Interviewer: The site has a histidine on a loop, with binder side chains gathered around it. It belongs to a viral protein annotated as a hypervirulence associated protein TUDOR domain-containing protein.

The target is MRLHKGDRVRWQNTHGLWIKGRVLERVPPGSDPNELAAPYLAAGTHRRNAPFGRSRGLGPRILVEVEGPGPRSLPVIVVRRVSSVSFG

The starting minibinder, our first template, is MLEGMSPEELRAYKEMKRVGRLVRKAIRKKKKEGLSDEEIAQEIESPPKDPDKIPAGKLTERVRLSDKFDFLIKVYFFRPGKVIVEVKFVER

How do they meet?

Designer: The binder's first helix lies against that histidine, target H15, while its acidic residues pair with target R61 and R81. All structures and outcomes here are computed predictions, not measurements.

Interviewer: Binder L35, in a loop, rests on target L58. What affinity change is expected for L35->Y?

Designer: A large predicted decrease. No reliable bound arrangement emerges; the aromatic ring may be too bulky here.

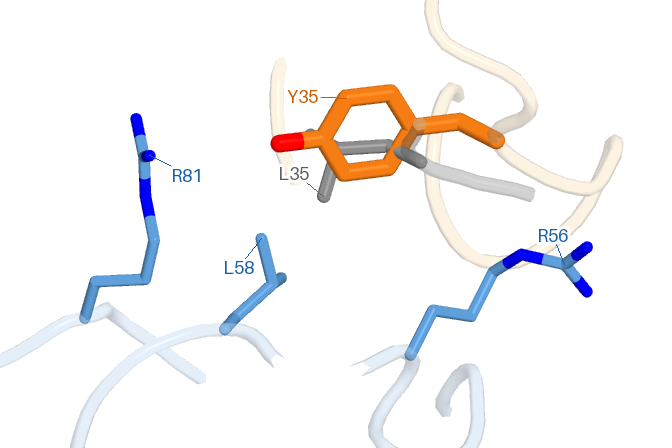
L35->Y near target R56, L58 and R81, with the old side chain gray, the new one orange and target residues blue. In every panel, a dashed line is a polar contact in that particular model; only those that persist from model to model count as bonds in the text.

Interviewer: L22, in the first helix, lies against target H15. Before I order L22->K, does it hurt binding?

Designer: No, it is predicted to help, and this becomes the template. Lysine only grazes target T14, but binder E38 now meets target P51, and Q42 gains hydrogen bonds to the backbone of target P51 and V79. Binder L35 leaves target L58, and E39 leaves target G53. The benefit may come from this resettling.

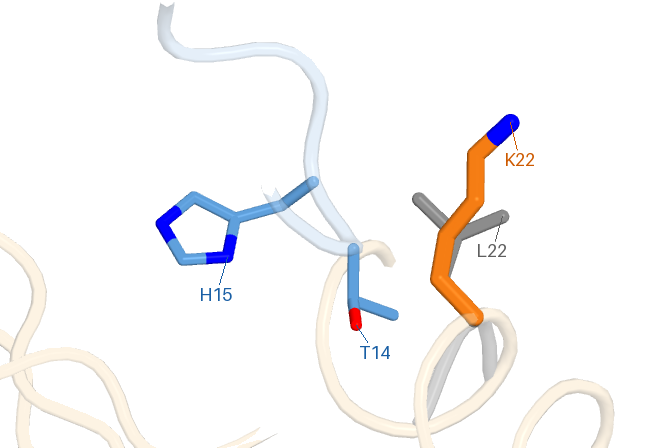
L22->K beside target T14 and H15.

Interviewer: Next come K22->S, E43->Q, E45->W and F89->Y together. K22 grazes target T14, E43 holds target R80 and R81, E45 hydrogen-bonds to target A50, and F89 covers target A50 and P51. Is this a poorer binder than the template?

Designer: Yes, far poorer in the prediction, with no trustworthy complex. Lost charge or added bulk could be responsible, but no single mutation can be blamed.

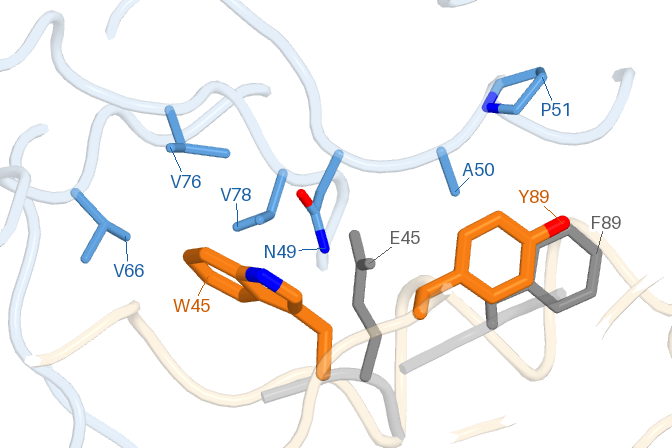
E45->W and F89->Y near target N49, A50, P51, V66, V76 and V78.

Interviewer: E43, in the second helix, has a backbone hydrogen bond to target R80 and a salt bridge to target R81. Is E43->L worth synthesizing for tighter binding?

Designer: No, it is expected to bind much worse, and its placement is uncertain. Leucine keeps the backbone but cannot pair with arginine, which suggests the negative charge matters.

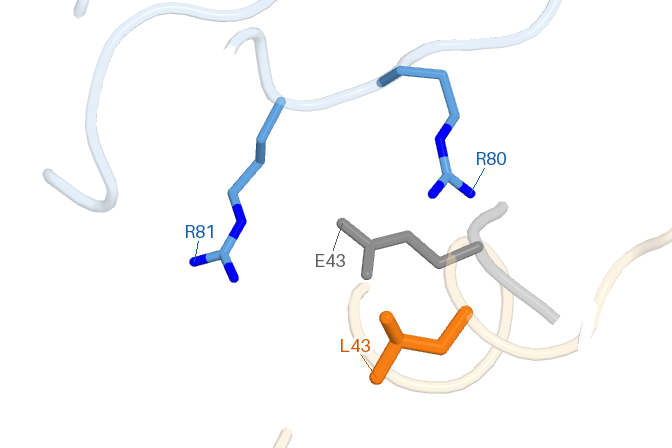
E43->L beside target R80 and R81.

Interviewer: Take E45->M, K49->I, F69->Y and D70->S. In the binder's loop, E45 hydrogen-bonds to target A50 and K49 brushes target P69; strand residues F69 and D70 have no lasting contact. Is the set likely to be harmful?

Designer: No, it is predicted to be beneficial, and all four enter the template. M45 lies on target N49 and A50, and Y69 reaches target P51. I49 still only brushes the target, and S70 stays clear. Binder P47 settles on target I19 and V66, and L35 regains target L58, though D50 loses a backbone hydrogen bond. Better nonpolar packing is a plausible reason, but the credit is shared.

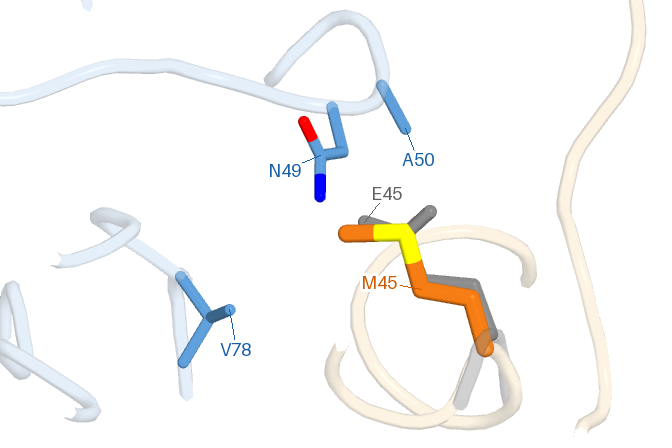
E45->M near target N49, A50 and V78.

Interviewer: R18, in the first helix, hydrogen-bonds to the backbone of target H15. Would R18->L be a gain or a loss?

Designer: Neither, by the prediction, so the template stays. Leucine makes no lasting contact, which suggests that bond contributes little.

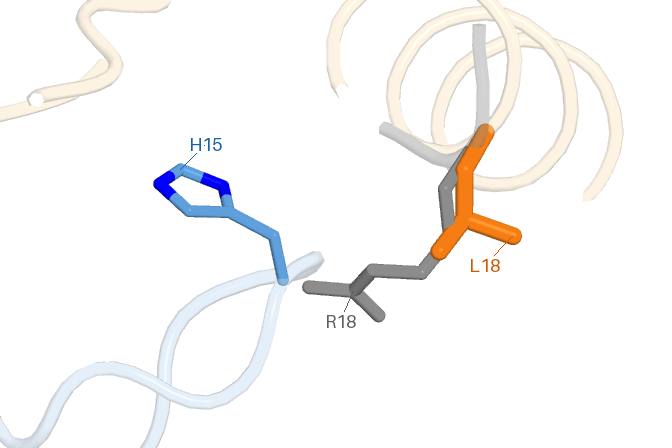
R18->L beside target H15.

Interviewer: K22 now rests on target T14. What change is expected from the reversal, K22->L?

Designer: None to speak of in predicted affinity. Leucine returns to target H15, and binder R18 loses its hydrogen bond. Lysine's earlier advantage apparently depends on the surrounding sequence. The template keeps it.

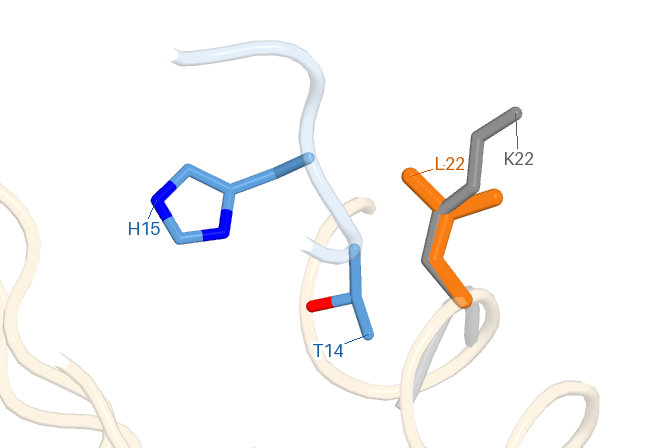
K22->L beside target T14 and H15.

Interviewer: L35 currently touches target L58 and R81. Before L35->I goes on the order sheet, does it hurt?

Designer: Yes, predicted binding suffers. Isoleucine keeps both partners, while binder I44 loses target T14. Branching closer to the backbone may shift the loop, though the local contacts don't explain the loss.

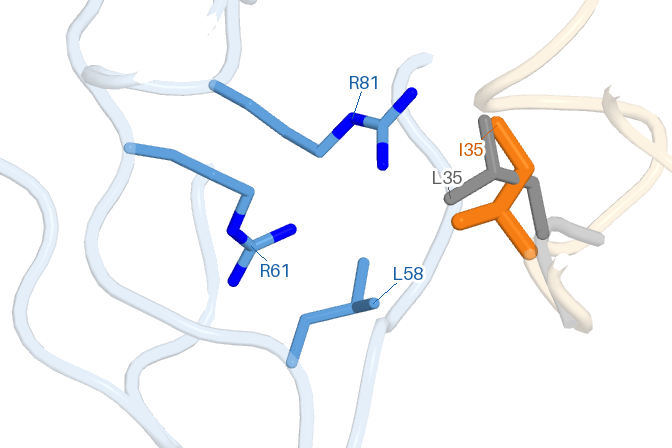
L35->I near target L58, R61 and R81.

Interviewer: Back to R18 and its bond to the backbone of target H15. Is R18->Y a poorer binder than the template?

Designer: No, it is modelled as equivalent, and we keep arginine. Tyrosine just skims the histidine, and binder L35 slips off target L58. Position 18 looks tolerant.

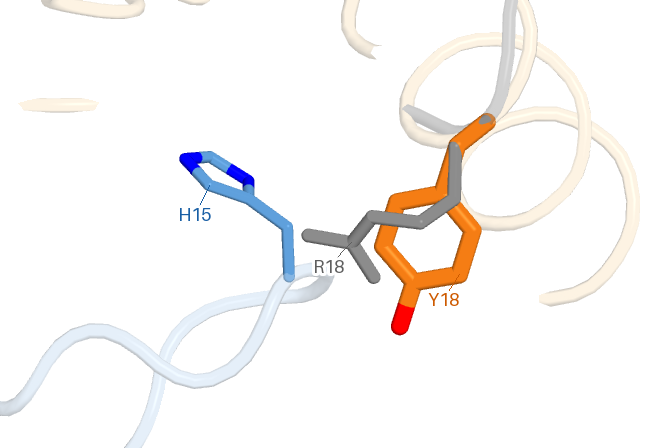
R18->Y beside target H15.

Interviewer: Now E33->Q, A41->I, P47->V and V85->R. E33 pairs with target R81, A41 skims target A50, P47 sits on target I19 and V66, and V85 meets target H15. Is this design worth making?

Designer: No, its predicted binding is far worse. Q33 loses the salt bridge, V47 keeps only target V66, and binder L35 leaves target R81. I41 and R85 keep their partners, and binder P48 gains target N49. Losing the charge pair or proline's rigidity could matter, but their effects can't be separated.

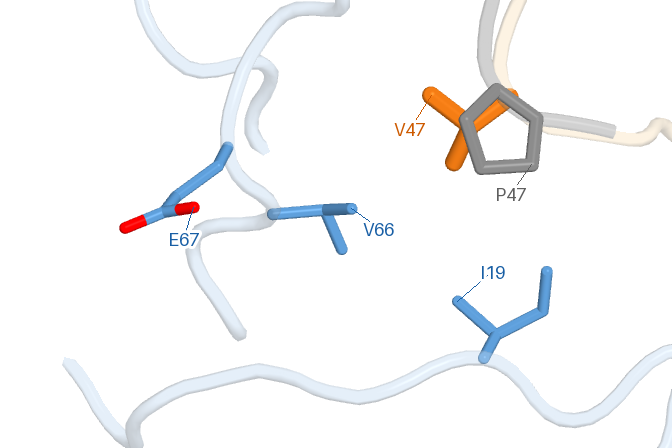
P47->V near target I19, V66 and E67.

Interviewer: Consider R18->K, L35->I, E38->D and F89->L. R18 bonds to target H15, L35 touches target L58 and R81, E38 lies on target P51 and G53, and F89 covers target A50 and P51. Is that likely to be harmful?

Designer: Yes, severely, according to the prediction, which finds no dependable complex. L35->I is already unfavorable alone, and shortening two side chains around target P51 may add to it. Conservative substitutions can still alter fit.

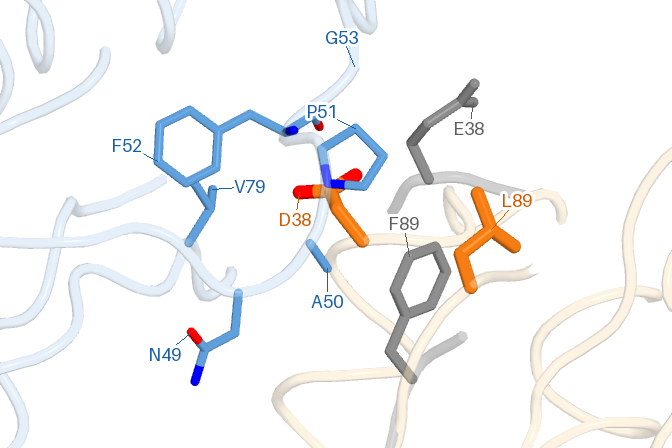
E38->D and F89->L, overlaid on the template's pose, near target N49, A50, P51, F52, G53 and V79.

Interviewer: What about V23->W, E43->Y, I49->F and D50->W? V23 grazes target T14, E43 holds target R80 and R81, I49 brushes target P69, and D50 rests on it. Gain or loss?

Designer: A large predicted loss, without a convincing docked structure. The new rings may crowd the interface, and the charge at 43 is gone again, but neither cause is isolated.

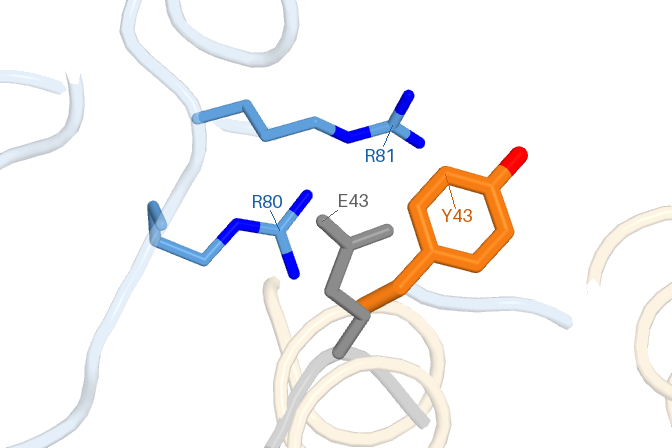
E43->Y, overlaid on the template's pose, beside target R80 and R81.

Interviewer: Then E39->L, Q42->V, Y69->W and F89->L. E39 bonds to target S55 and R61, Q42 to the backbone of target A50, P51 and V79, and both aromatics touch target P51. What affinity change is expected?

Designer: A steep computed decrease, with no clear binding mode. Leucine and valine cannot make those side-chain hydrogen bonds, which may explain it, although the aromatic mutations could contribute too.

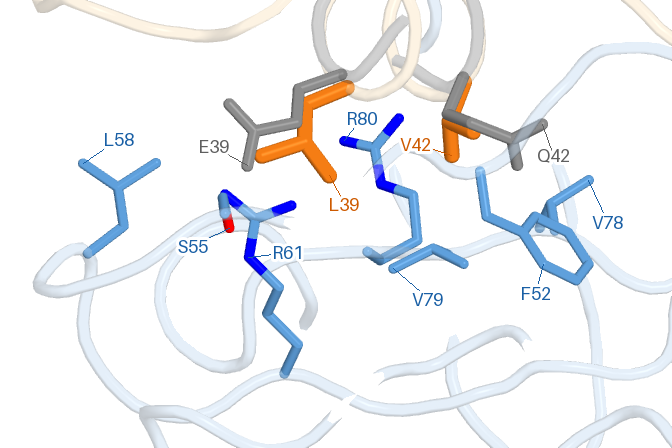
Q42->V and E39->L, overlaid on the template's pose, near target F52, S55, L58, R61, V78, V79 and R80.

Interviewer: V19, in the first helix, sits against target H15. If I order V19->L, does binding suffer?

Designer: Yes, it is predicted to weaken. Leucine touches both target T14 and H15, but binder R18 loses its hydrogen bond, and binder P47 and P48 leave target V66 and V76. The longer side chain may push the partners apart elsewhere.

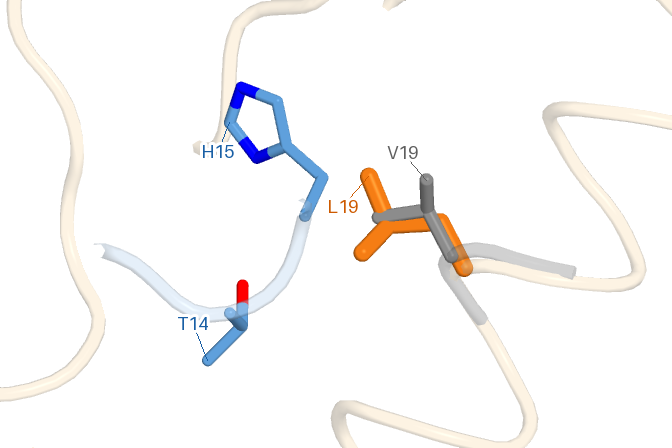
V19->L beside target T14 and H15.

Interviewer: L35 again, against target L58 and R81. Is L35->W poorer than the template?

Designer: Yes, much poorer in the model. Tryptophan keeps only target R81. Binder E33 and E39 lose their salt bridges and Y69 leaves target P51, although E43 gains a bridge to target R80. With tyrosine and isoleucine also unfavorable, this spot seems to need leucine's shape as well as its size.

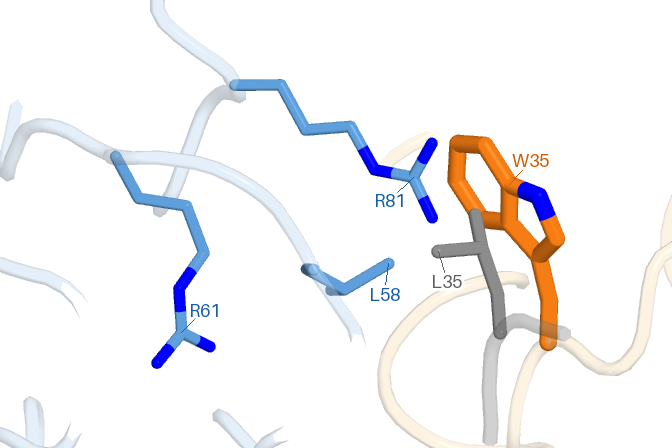
L35->W near target L58, R61 and R81.

Interviewer: K22 leans on target T14. Is K22->Q worth synthesizing?

Designer: Probably not; predicted binding looks unchanged, so lysine stays. Glutamine makes only glancing contact with that threonine, and positive charge seems unnecessary here.

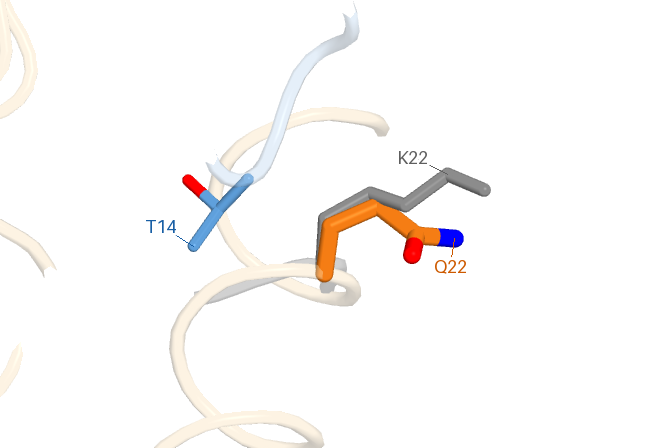
K22->Q beside target T14.

Interviewer: E38, in the second helix, lies along target P51 and G53. Is E38->S likely to be harmful?

Designer: Yes, the predicted harm is large. Serine hardly reaches target P51, F52 and G53, and binder Y69 and F89 both lose target P51. Glutamate has no salt bridge here, so its length may be what supports this patch.

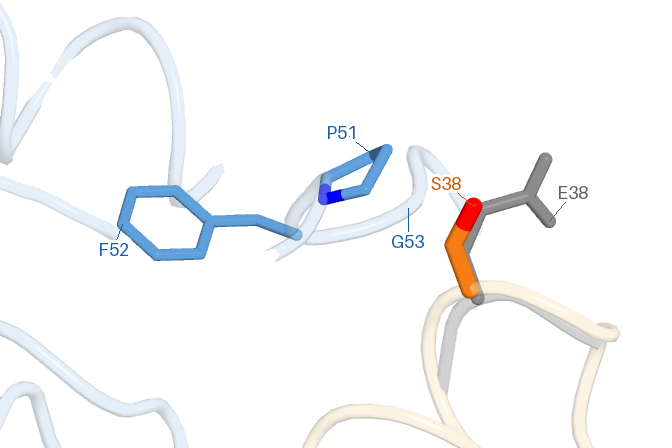
E38->S near target P51, F52 and G53.

Interviewer: S46, in the loop after that helix, is only just in contact with target N13. Would S46->D be a gain or a loss?

Designer: A predicted gain, and it joins the template. Aspartate hydrogen-bonds to target N13 and H15. Binder V23 settles on target T14 and E43 gains a bond to the backbone of target R81, while R18 loses its bond. The carboxylate probably reaches hydrogen-bond donors that serine is too short to engage well.

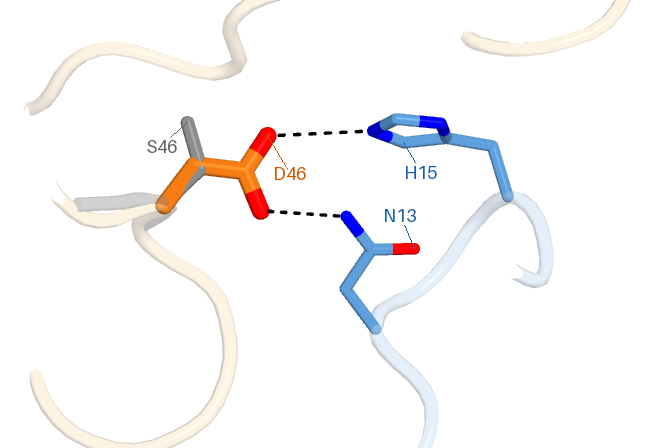
S46->D beside target N13 and H15.

Interviewer: Binder Y69 rests on target P51. What do you expect from Y69->H?

Designer: A decrease in predicted affinity. Histidine keeps no lasting contact, binder F89 also leaves target P51, and E43 loosens its hold on target R80 and R81. Binder R18 regains its bond and P48 meets target N49, apparently without compensating. Aromatic rings pack well on proline, and the smaller, more polar ring probably covers it less well.

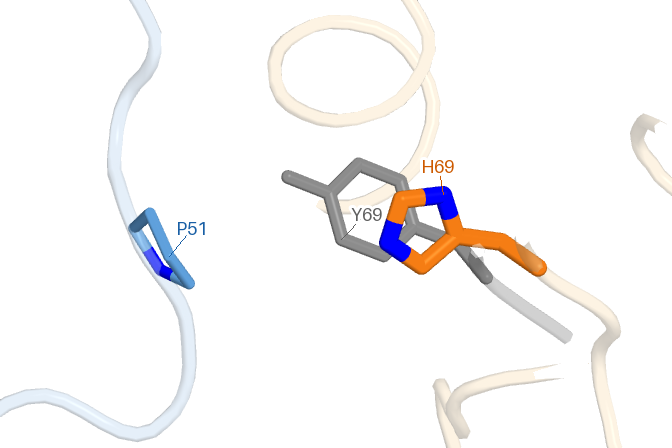
Y69->H beside target P51.

Interviewer: Which design comes out best overall?

Designer: The one carrying L22->K, E45->M, S46->D, K49->I, F69->Y and D70->S. It is predicted to bind far better than the start, with a confidently modelled interface.

Its sequence is MLEGMSPEELRAYKEMKRVGRKVRKAIRKKKKEGLSDEEIAQEIMDPPIDPDKIPAGKLTERVRLSDKYSFLIKVYFFRPGKVIVEVKFVER

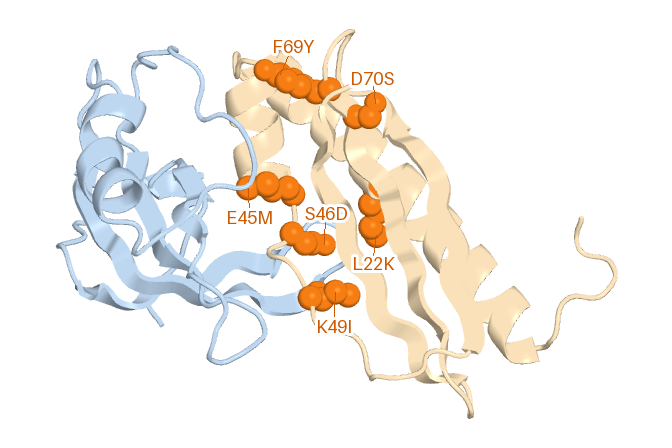
The whole final complex, with the target pale blue, the binder pale orange and side chains that differ from the start as orange spheres.

Interviewer: So what does this target want from a binder?

Designer: The predictions favor acidic side chains facing its arginines: E43 at target R81 most clearly, with E33 there too and E39 at target R61, though those two are only changed in combinations. They favor aspartate at binder 46 for hydrogen bonds to target N13 and H15.

Around target A50 and P51, they favor the long E38 and the tyrosine at 69. M45, F89 and the backbone hydrogen bonds of Q42 complete that patch, and P47 covers target I19 and V66, although none of these is isolated by a single mutation.

Binder positions 18 and 22 tolerate varied side chains in the later template, whereas 35 prefers leucine and 19 prefers valine to leucine. The predictions argue against removing the charge at 43, shortening 38, putting histidine at 69, or placing an aromatic ring at 35.